User: What surface does my 88-residue minibinder cover on its target, an HTH asnC-type domain-containing protein from Methanocorpusculaceae?

Target: MDEKDTVILRELQKNGRITAGDIAVMLEVDENEVENRIAALHAAGILRRCTAVIDYSAAGVEEVAVILSLKITPERGLGYDGIAAQIARFPQVESILLLTGTYDLQVIIRGQSMSEVSRFVAEQIASIEGVRETMTQIVMRTYKEQGVEMMRPGSRDRQLITF

Starting binder: GLGSKSVELSEDVPEEIRKAIDLMVKGIVDGEGDLSKGEARFYYNIFDNLKKKFPDELTKKDLENIEKFMKDNMKPDIFKEVKKEFNQ

Structure prediction before any mutation:
């Protein structure tokens, strides 16, 4: 992976709809070279997916997000990776991270209702052998996600969260 | 509770905390009194964390009202067992 590949990845991260033609102008190369590089980055498993960052609250769509912090008994020979891989397969899991500190794994779960999320956690996550402790937190507000601030230009006055 | 599907909170509770509690309450109400032990533990865990994080924003009466709501909307044996797990 070289400097041109790095530029391609950075531009796609900023704008997933940027065209190979626009990137080709930026890099002073043929459009076909950019297309070939993108295909190679995908084949190598470096470029995983282009997706959208959506503010569902602004769209009036009901959404619940919960952060689970887990204490795990590591598996012999697998450490934390066995349990983490098992959890990562669930479509309700948006993110799972291995952490330094008190908790071992952080899991972000999304659903359309708390009843849906609570059932999923109870049945599929908390029941896993090796999960010793769970700490559950409701996401109260999202300020920034995947590099995107969730406040719009020209936004109205917002109440400060004061505690 | 017997027909109670909400929790009375003091007027001073900040809006974002109130919304978080309302989400928990709605999830419990949607369970229609038939929450599994794992589901009940999920909600009690949230309650326990709220209590620890917001001691100045939630009064003792607010916390008592929330816990009474959970007691009234969960199976008695399950609520008692889950409460024991968090109140060593």
């Amino acid at each position: 992976m070289d400097e041109k590949d790095t530029v391609i990845l950075r531009e796609l991260q900023k704008n997933g709809r940027i065209t190979a033609g626009d990137i080709a102008v930026m890099l002073e190369v043929d459009e076909n070279e950019v297309e070939n590089r993108i295909a190679a980055l995908h084949a190598a498993g470096i470029l995983r997916r282009c997706t959208a960052v959506i503010d569902y609250s602004a769209a009036g769509v009901e959404e619940v997000a919960v952060i689970l912090s887990l204490k795990i008994t590591p598996e012999r020979g697998l450490g934390y990776d066995g349990i983490a891989a098992q959890i990562a397969r669930f479509p309700q899991v948006e993110s799972i991270l291995l952490l330094t500190g008190t908790y071992d794994l952080q899991v972000i779960i999304r659903g359309q209702s708390m009843s849906e999320v609570s059932r999923f956690v109870a049945e599929q996550i908390a029941s896993i052998e090796g999960v010793r402790e769970t700490m559950t937190q409701i996401v109260m507000r999202t300020y920034k996600e995947q590099g995107v601030e969730m406040m719009r230009p020209g936004s109205r006055d917002r109440q400060l969260i004061t505690f | 509770g017997l027909g109670s599907k909400s929790v009375e909170l003091s007027e001073d509770v900040p809006e974002e905390i109130r919304k978080a509690i309302d989400l928990m309450v709605k999830g419990i109400v949607d369970g229609e009194g038939d929450l599994s032990k794992g589901e009940a533990r999920f909600y009690y865990n949230i309650f326990d964390n709220l209590k620890k994080k917001f001691p100045d924003e939630l009064t003792k009466k607010d916390l008592e009202n929330i816990e009474k709501f959970m007691k009234d909307n969960m199976k008695p044996d399950i609520f008692k067992e889950v409460k024991k797990e968090f109140n060593q």

Expert: It covers a target helix spanning M114 to E123, neighboring strands bearing V66 and T134 to I138, and the loop residues M140, R141, I161 and F163. All structures and outcomes here are computed predictions, not laboratory measurements.

User: Binder F42 sits against target V66, M114, V117, S118, V121 and T136, and binder E57 against target F163. Does F42W/E57V weaken the interaction?

Expert: Yes, the predicted interaction is much weaker, so the starting binder stays. Tryptophan keeps the same neighbors and adds a hydrogen bond to target T136, while valine hardly reaches F163. The larger ring may fit less comfortably, though the loosened loop contact could also be responsible.

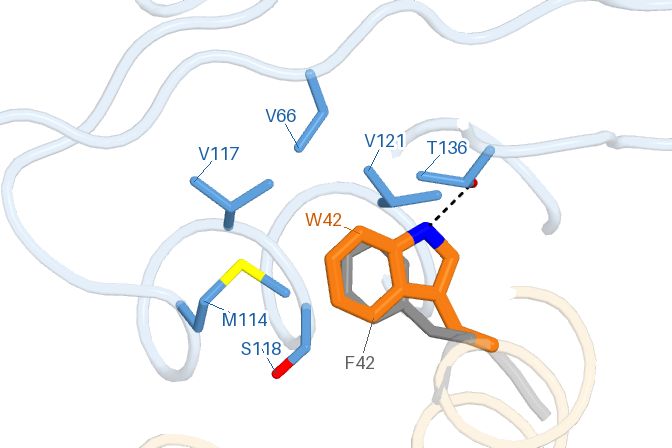
F42W, with the old side chain gray, the new one orange, and target V66, M114, V117, S118, V121 and T136 blue. Here and below, any dashes link polar atoms that lie close in one sampled model; the discussion ignores those that don't recur across predictions.

User: Binder Y43 rests on target M114 and S118, hydrogen-bonding to S118 and the M114 backbone. I only have budget for improvements. Does F42M/Y43A qualify?

Expert: It doesn't; predicted binding falls sharply. Methionine loses target M114 and V117, and alanine makes no lasting contact. Removing both rings probably leaves this largely hydrophobic patch poorly covered.

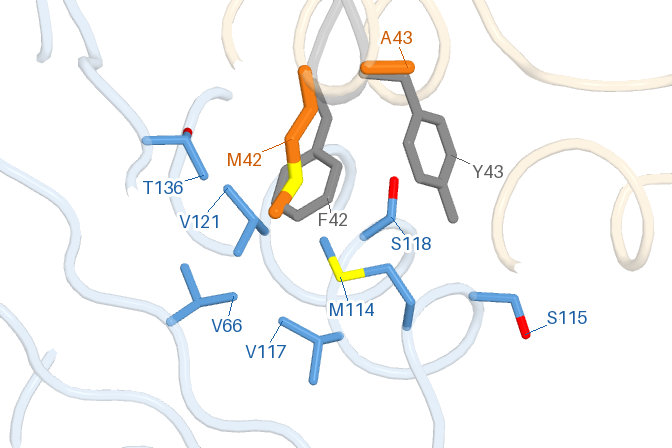
F42M/Y43A beside target V66, M114, S118, V121 and T136.

User: Binder E39 forms a salt bridge with target R119, and binder N49 hydrogen-bonds to the target's T136 backbone. What is the impact of E39F/N49F?

Expert: Predicted binding strength decreases greatly. The binder cannot be placed reliably, so its new contacts are unknown. A phenylalanine side chain can supply neither polar interaction, which may explain the loss.

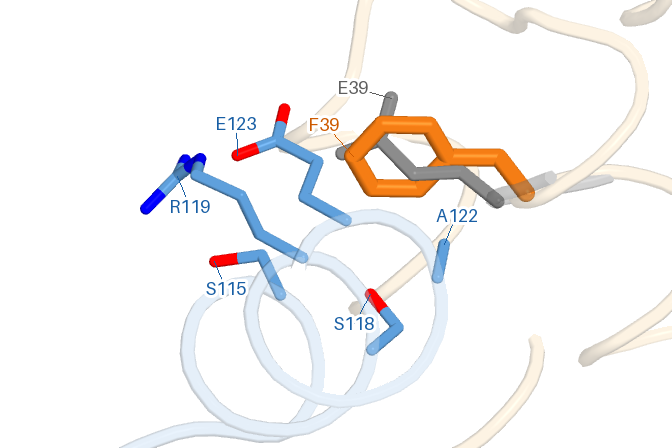
E39F beside target S118, R119, A122 and E123.

User: E39W/E57T changes the binder's partners for target R119 and F163. Good idea or bad idea?

Expert: Bad idea by the prediction; binding drops steeply. Tryptophan only grazes target S118 and A122, and threonine scarcely meets F163. The added bulk apparently offers little in exchange for the salt bridge.

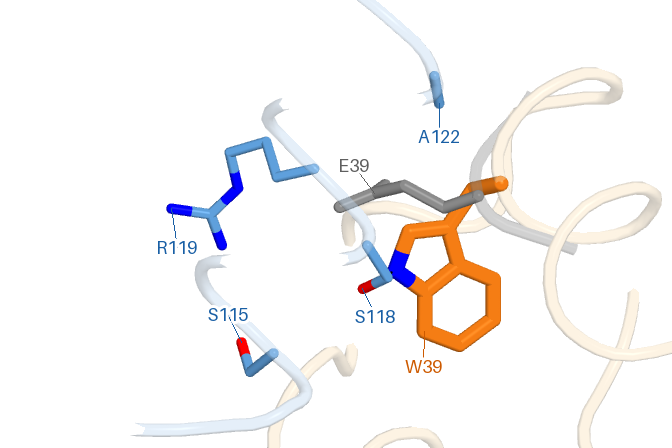
E39W with target S115, S118, R119 and A122.

User: Binder L23 brushes target V64, M114 and I138, and binder N49 has that backbone bond. Does L23H/N49Y outperform the best design so far?

Expert: No, it is predicted to underperform. Histidine settles against target V64, while tyrosine lies on target M135 and Q137 without bonding to T136. Binder P14 also loses target F163. The missing bond could be costly, as could a polar histidine among hydrophobic neighbors.

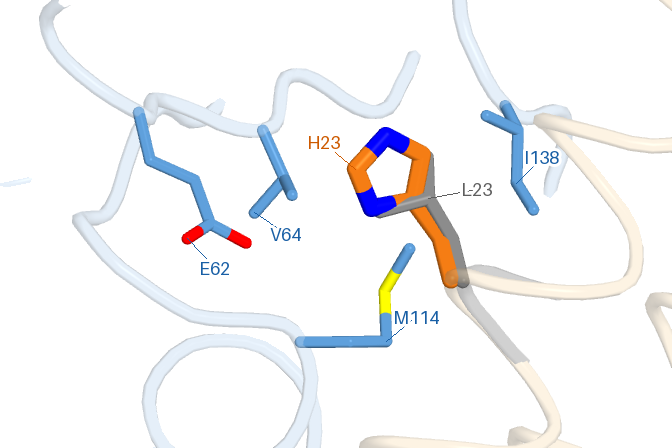
L23H near target E62, V64, M114 and I138.

User: Binder A20 lightly touches target I138 and M140. Does A20L/E39A/F42W, which also alters the salt bridge and central ring, compromise binding?

Expert: Yes, modelled binding is severely compromised, and no dependable arrangement emerges. Lost charge pairing and crowding are both plausible, but the three replacements cannot be judged separately.

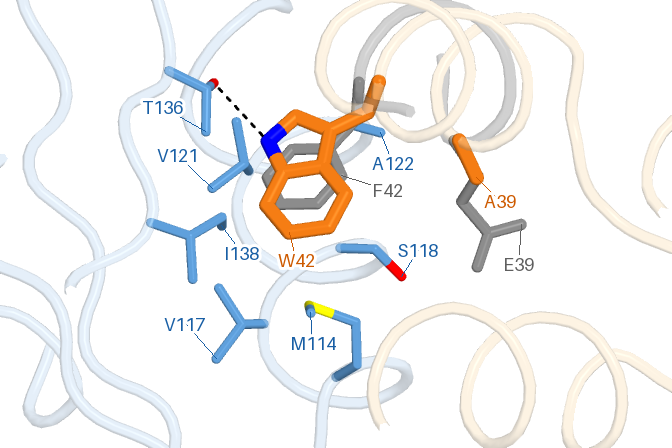
F42W and E39A with target M114, S118, V121, A122 and T136.

User: Binder F54 lies against target M140 and F163, while binder E39 pairs with target R119. Does E39D/F54L weaken the interaction?

Expert: Yes, the computed interaction weakens greatly. Aspartate hydrogen-bonds to target S118 instead of pairing with R119, suggesting that reach matters as well as charge. Leucine finds no stable partner, and binder P14 and I17 also let go of target F163.

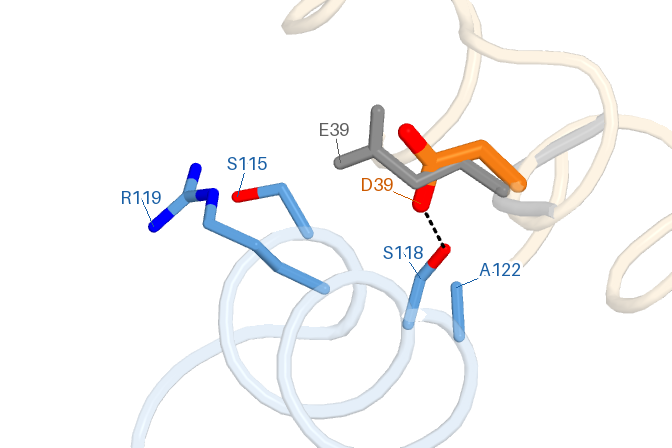
E39D alongside target S115, S118, R119 and A122.

User: F42H/F54M replaces the binder's rings on the target's V121 patch and F163 loop. Does it earn a place in my budget?

Expert: It doesn't; expected binding goes far down. Histidine hydrogen-bonds to target S118 and T136 but gives up V66, M114 and V117. Methionine holds no steady contact, and binder P14 and I17 again lose target F163. The polar bonds seem unable to repay the lost hydrophobic packing.

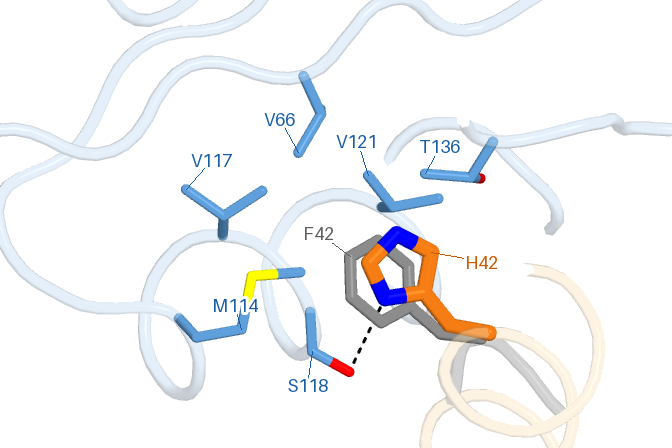
F42H among target V66, M114, V117, S118, V121 and T136.

User: Binder P14 leans on target F163, and binder Y43 bonds to target M114 and S118. How does P14L/Y43I affect binding strength?

Expert: It decreases sharply in the prediction, with no trustworthy pose to inspect. Isoleucine lacks tyrosine's ring and hydroxyl, a likely problem, although losing proline could also loosen the binder's loop.

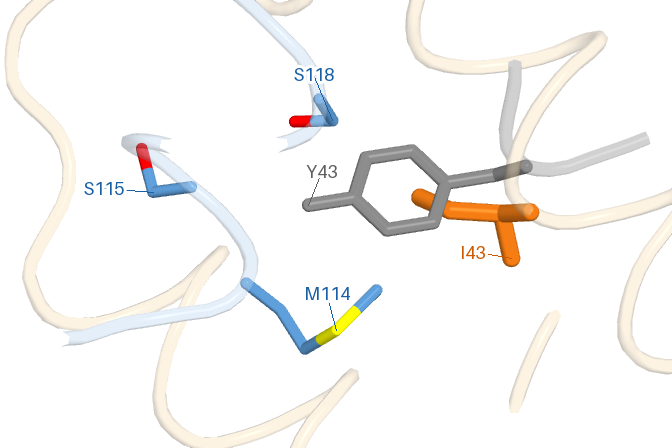
Y43I next to target M114, S115 and S118.

User: Binder K26 just reaches target E62, and binder G27 skims target M114 and S115. Is K26R/G27A a good idea?

Expert: No, predicted affinity drops. Arginine still only brushes target E62, while alanine and binder L23 now pack against target M114, and binder R41 bonds to target T134. These contacts don't explain the decline.

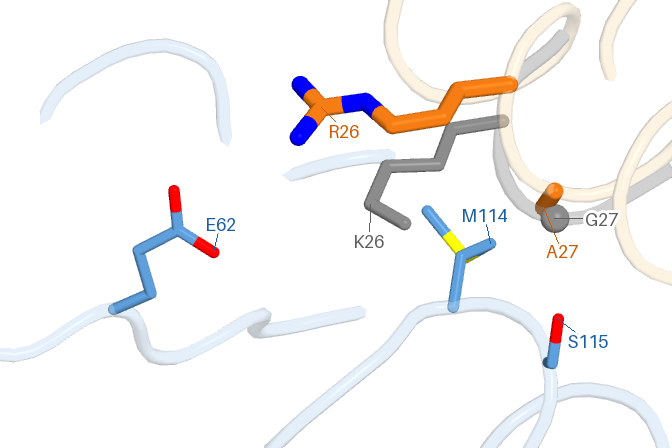
K26R/G27A with target E62, M114 and S115.

User: Binder I17 contacts target F163, and binder E39 holds target R119. Does I17G/E39T beat the best design so far?

Expert: No, its modelled binding is weaker. Glycine only grazes target M140, threonine makes no salt bridge, and binder F54 loses target F163. Beyond those losses, flexible glycine may destabilize the binder's first helix.

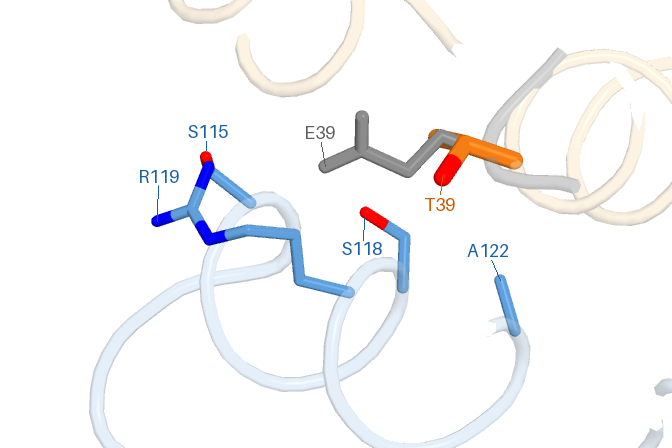
E39T near target S115, S118, R119 and A122.

User: Binder P14 and E57 both meet target F163, while binder A20 sits loosely by target I138 and M140. Does P14H/A20R/E57S compromise binding?

Expert: Yes, heavily, according to the prediction. The binder shifts, with arginine lying on target M140 and bonding to the target's E63 backbone. Histidine and serine make no lasting contacts, and binder I17 leaves target F163. Releasing that loop probably outweighs the gains.

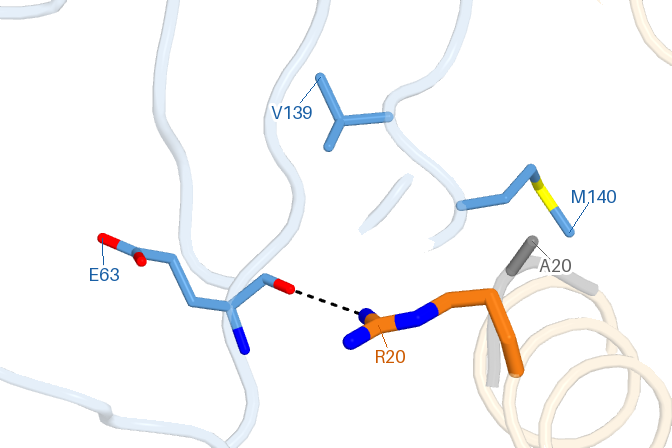
A20R with target E63, V139 and M140, the old binder overlaid on the new pose.

User: A20G/Y43R replaces that same alanine and the tyrosine bonded to target M114 and S118. Does it weaken the interaction?

Expert: Yes, it is expected to weaken it greatly. The placement is too uncertain to assign contacts. Arginine may be a poor substitute for a ring against methionine, and glycine may loosen the helix. The starting binder remains the best design so far.

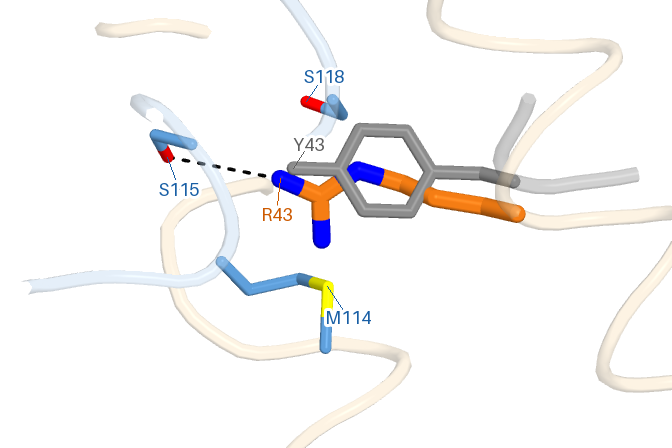
Y43R beside target M114, S115 and S118.

User: Binder M24 has no regular target partner, binder N45 bonds to the target's T134 backbone, and binder I46 rests on target T136 and I138. Does M24I/N45S/I46A qualify for my budget?

Expert: It qualifies; predicted binding goes up, and all three replacements carry forward. Isoleucine reaches target I138, serine bonds to the target's T136 backbone, and alanine retains both neighbors. Binder R41 now bonds to target T134, and binder L23 meets target M114. Smaller side chains may let the second helix settle against the target strand, though no replacement is tested alone.

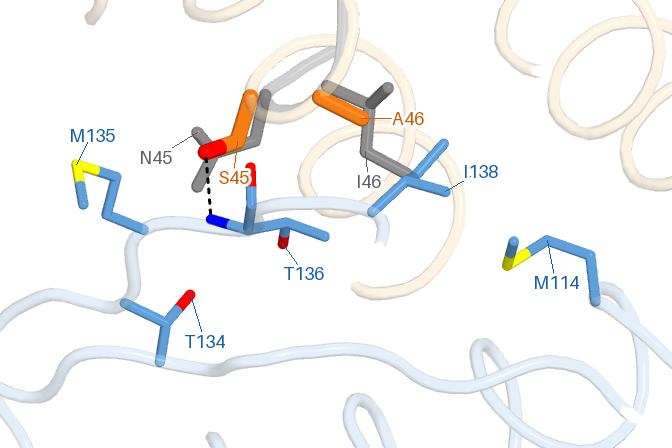
N45S and I46A with target M114, T134, M135, T136 and I138.

User: In this new design, binder E16 forms a salt bridge with target R141, and binder F54 touches target M140. What is the impact of E16D/F54Y?

Expert: Computed binding strength is essentially unaffected, so neither replacement is kept. Aspartate preserves the salt bridge, and tyrosine stays on target M140, joined by binder I17. Retaining an acid and an aromatic ring seems sufficient here.

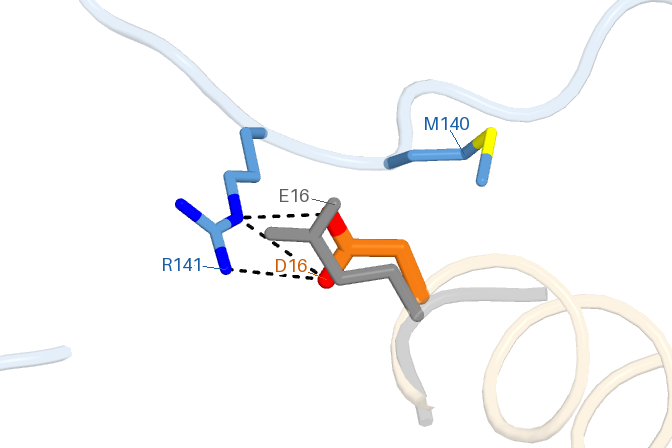
E16D beside target M140 and R141.

User: Binder D30 brushes target S115. E16I/D30Q/Y43V changes it along with the partners of target R141, M114 and S118. Good idea or bad?

Expert: Bad idea; predicted binding drops a long way. Isoleucine touches target M140, R141 and I161 but cannot pair charges, and neither glutamine nor valine holds a contact. Losing tyrosine is a likely contributor, consistent with its other replacements.

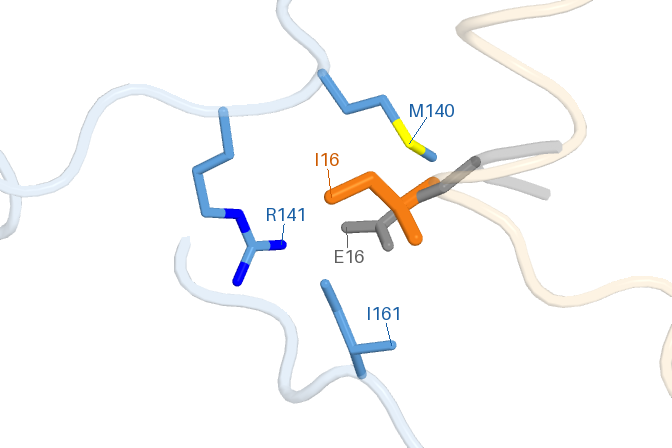
E16I with target M140, R141 and I161.

User: Binder G31 makes no consistent contact, while binder N49 lies on target M135 and bonds to the T136 backbone. Does G31L/N49S outperform the best design so far?

Expert: Yes, it is predicted to bind better, and both replacements are kept. Leucine rests against target S115, and serine keeps the backbone bond while giving up M135. Added coverage or a more compact hydrogen-bonding residue may account for the gain, despite binder E39 now lying near the like-charged target E123.

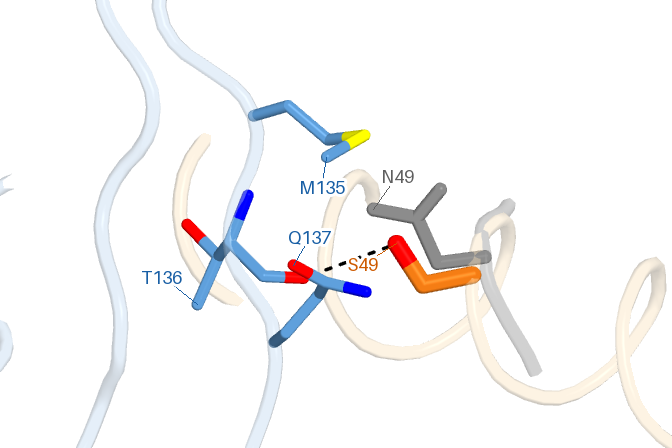
N49S alongside target M135, T136 and Q137.

User: Which design is best overall?

Expert: The one carrying M24I/G31L/N45S/I46A/N49S. Its predicted binding is far better than the starting binder's, and its interface is modelled with confidence.

Final binder: GLGSKSVELSEDVPEEIRKAIDLIVKGIVDLEGDLSKGEARFYYSAFDSLKKKFPDELTKKDLENIEKFMKDNMKPDIFKEVKKEFNQ

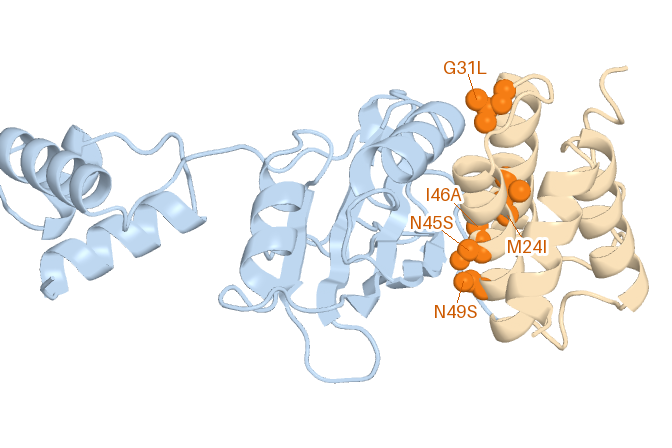
The final complex, with the target pale blue, the binder pale orange, and side chains that differ from the start as orange spheres.

User: What does this target want from a binder?

Expert: The predictions favor an aromatic center, with binder F42 on the hydrophobic patch between the target's helix and strands, and binder Y43 packing and hydrogen-bonding around target M114 and S118. Along the target's T134 to I138 strand, they favor small binder residues, S45 and S49 for backbone bonds and A46 for packing, with binder R41 bonding to target T134. Aliphatic binder I24 and L31 extend coverage to target I138 and S115, although each improvement came from a group of replacements.

At the edges, the predictions favor acids facing the target's arginines: glutamate at binder position 39 for R119, and either glutamate or aspartate at 16 for R141. An aromatic residue at binder position 54, with P14, I17 and E57, covers the target's loop around M140 and F163.

They disfavor variants that replace binder F42 or Y43, put large rings at 39 or 49, break the salt bridges, or strip packing from that loop. Those changes also came in combinations, so their individual costs remain uncertain.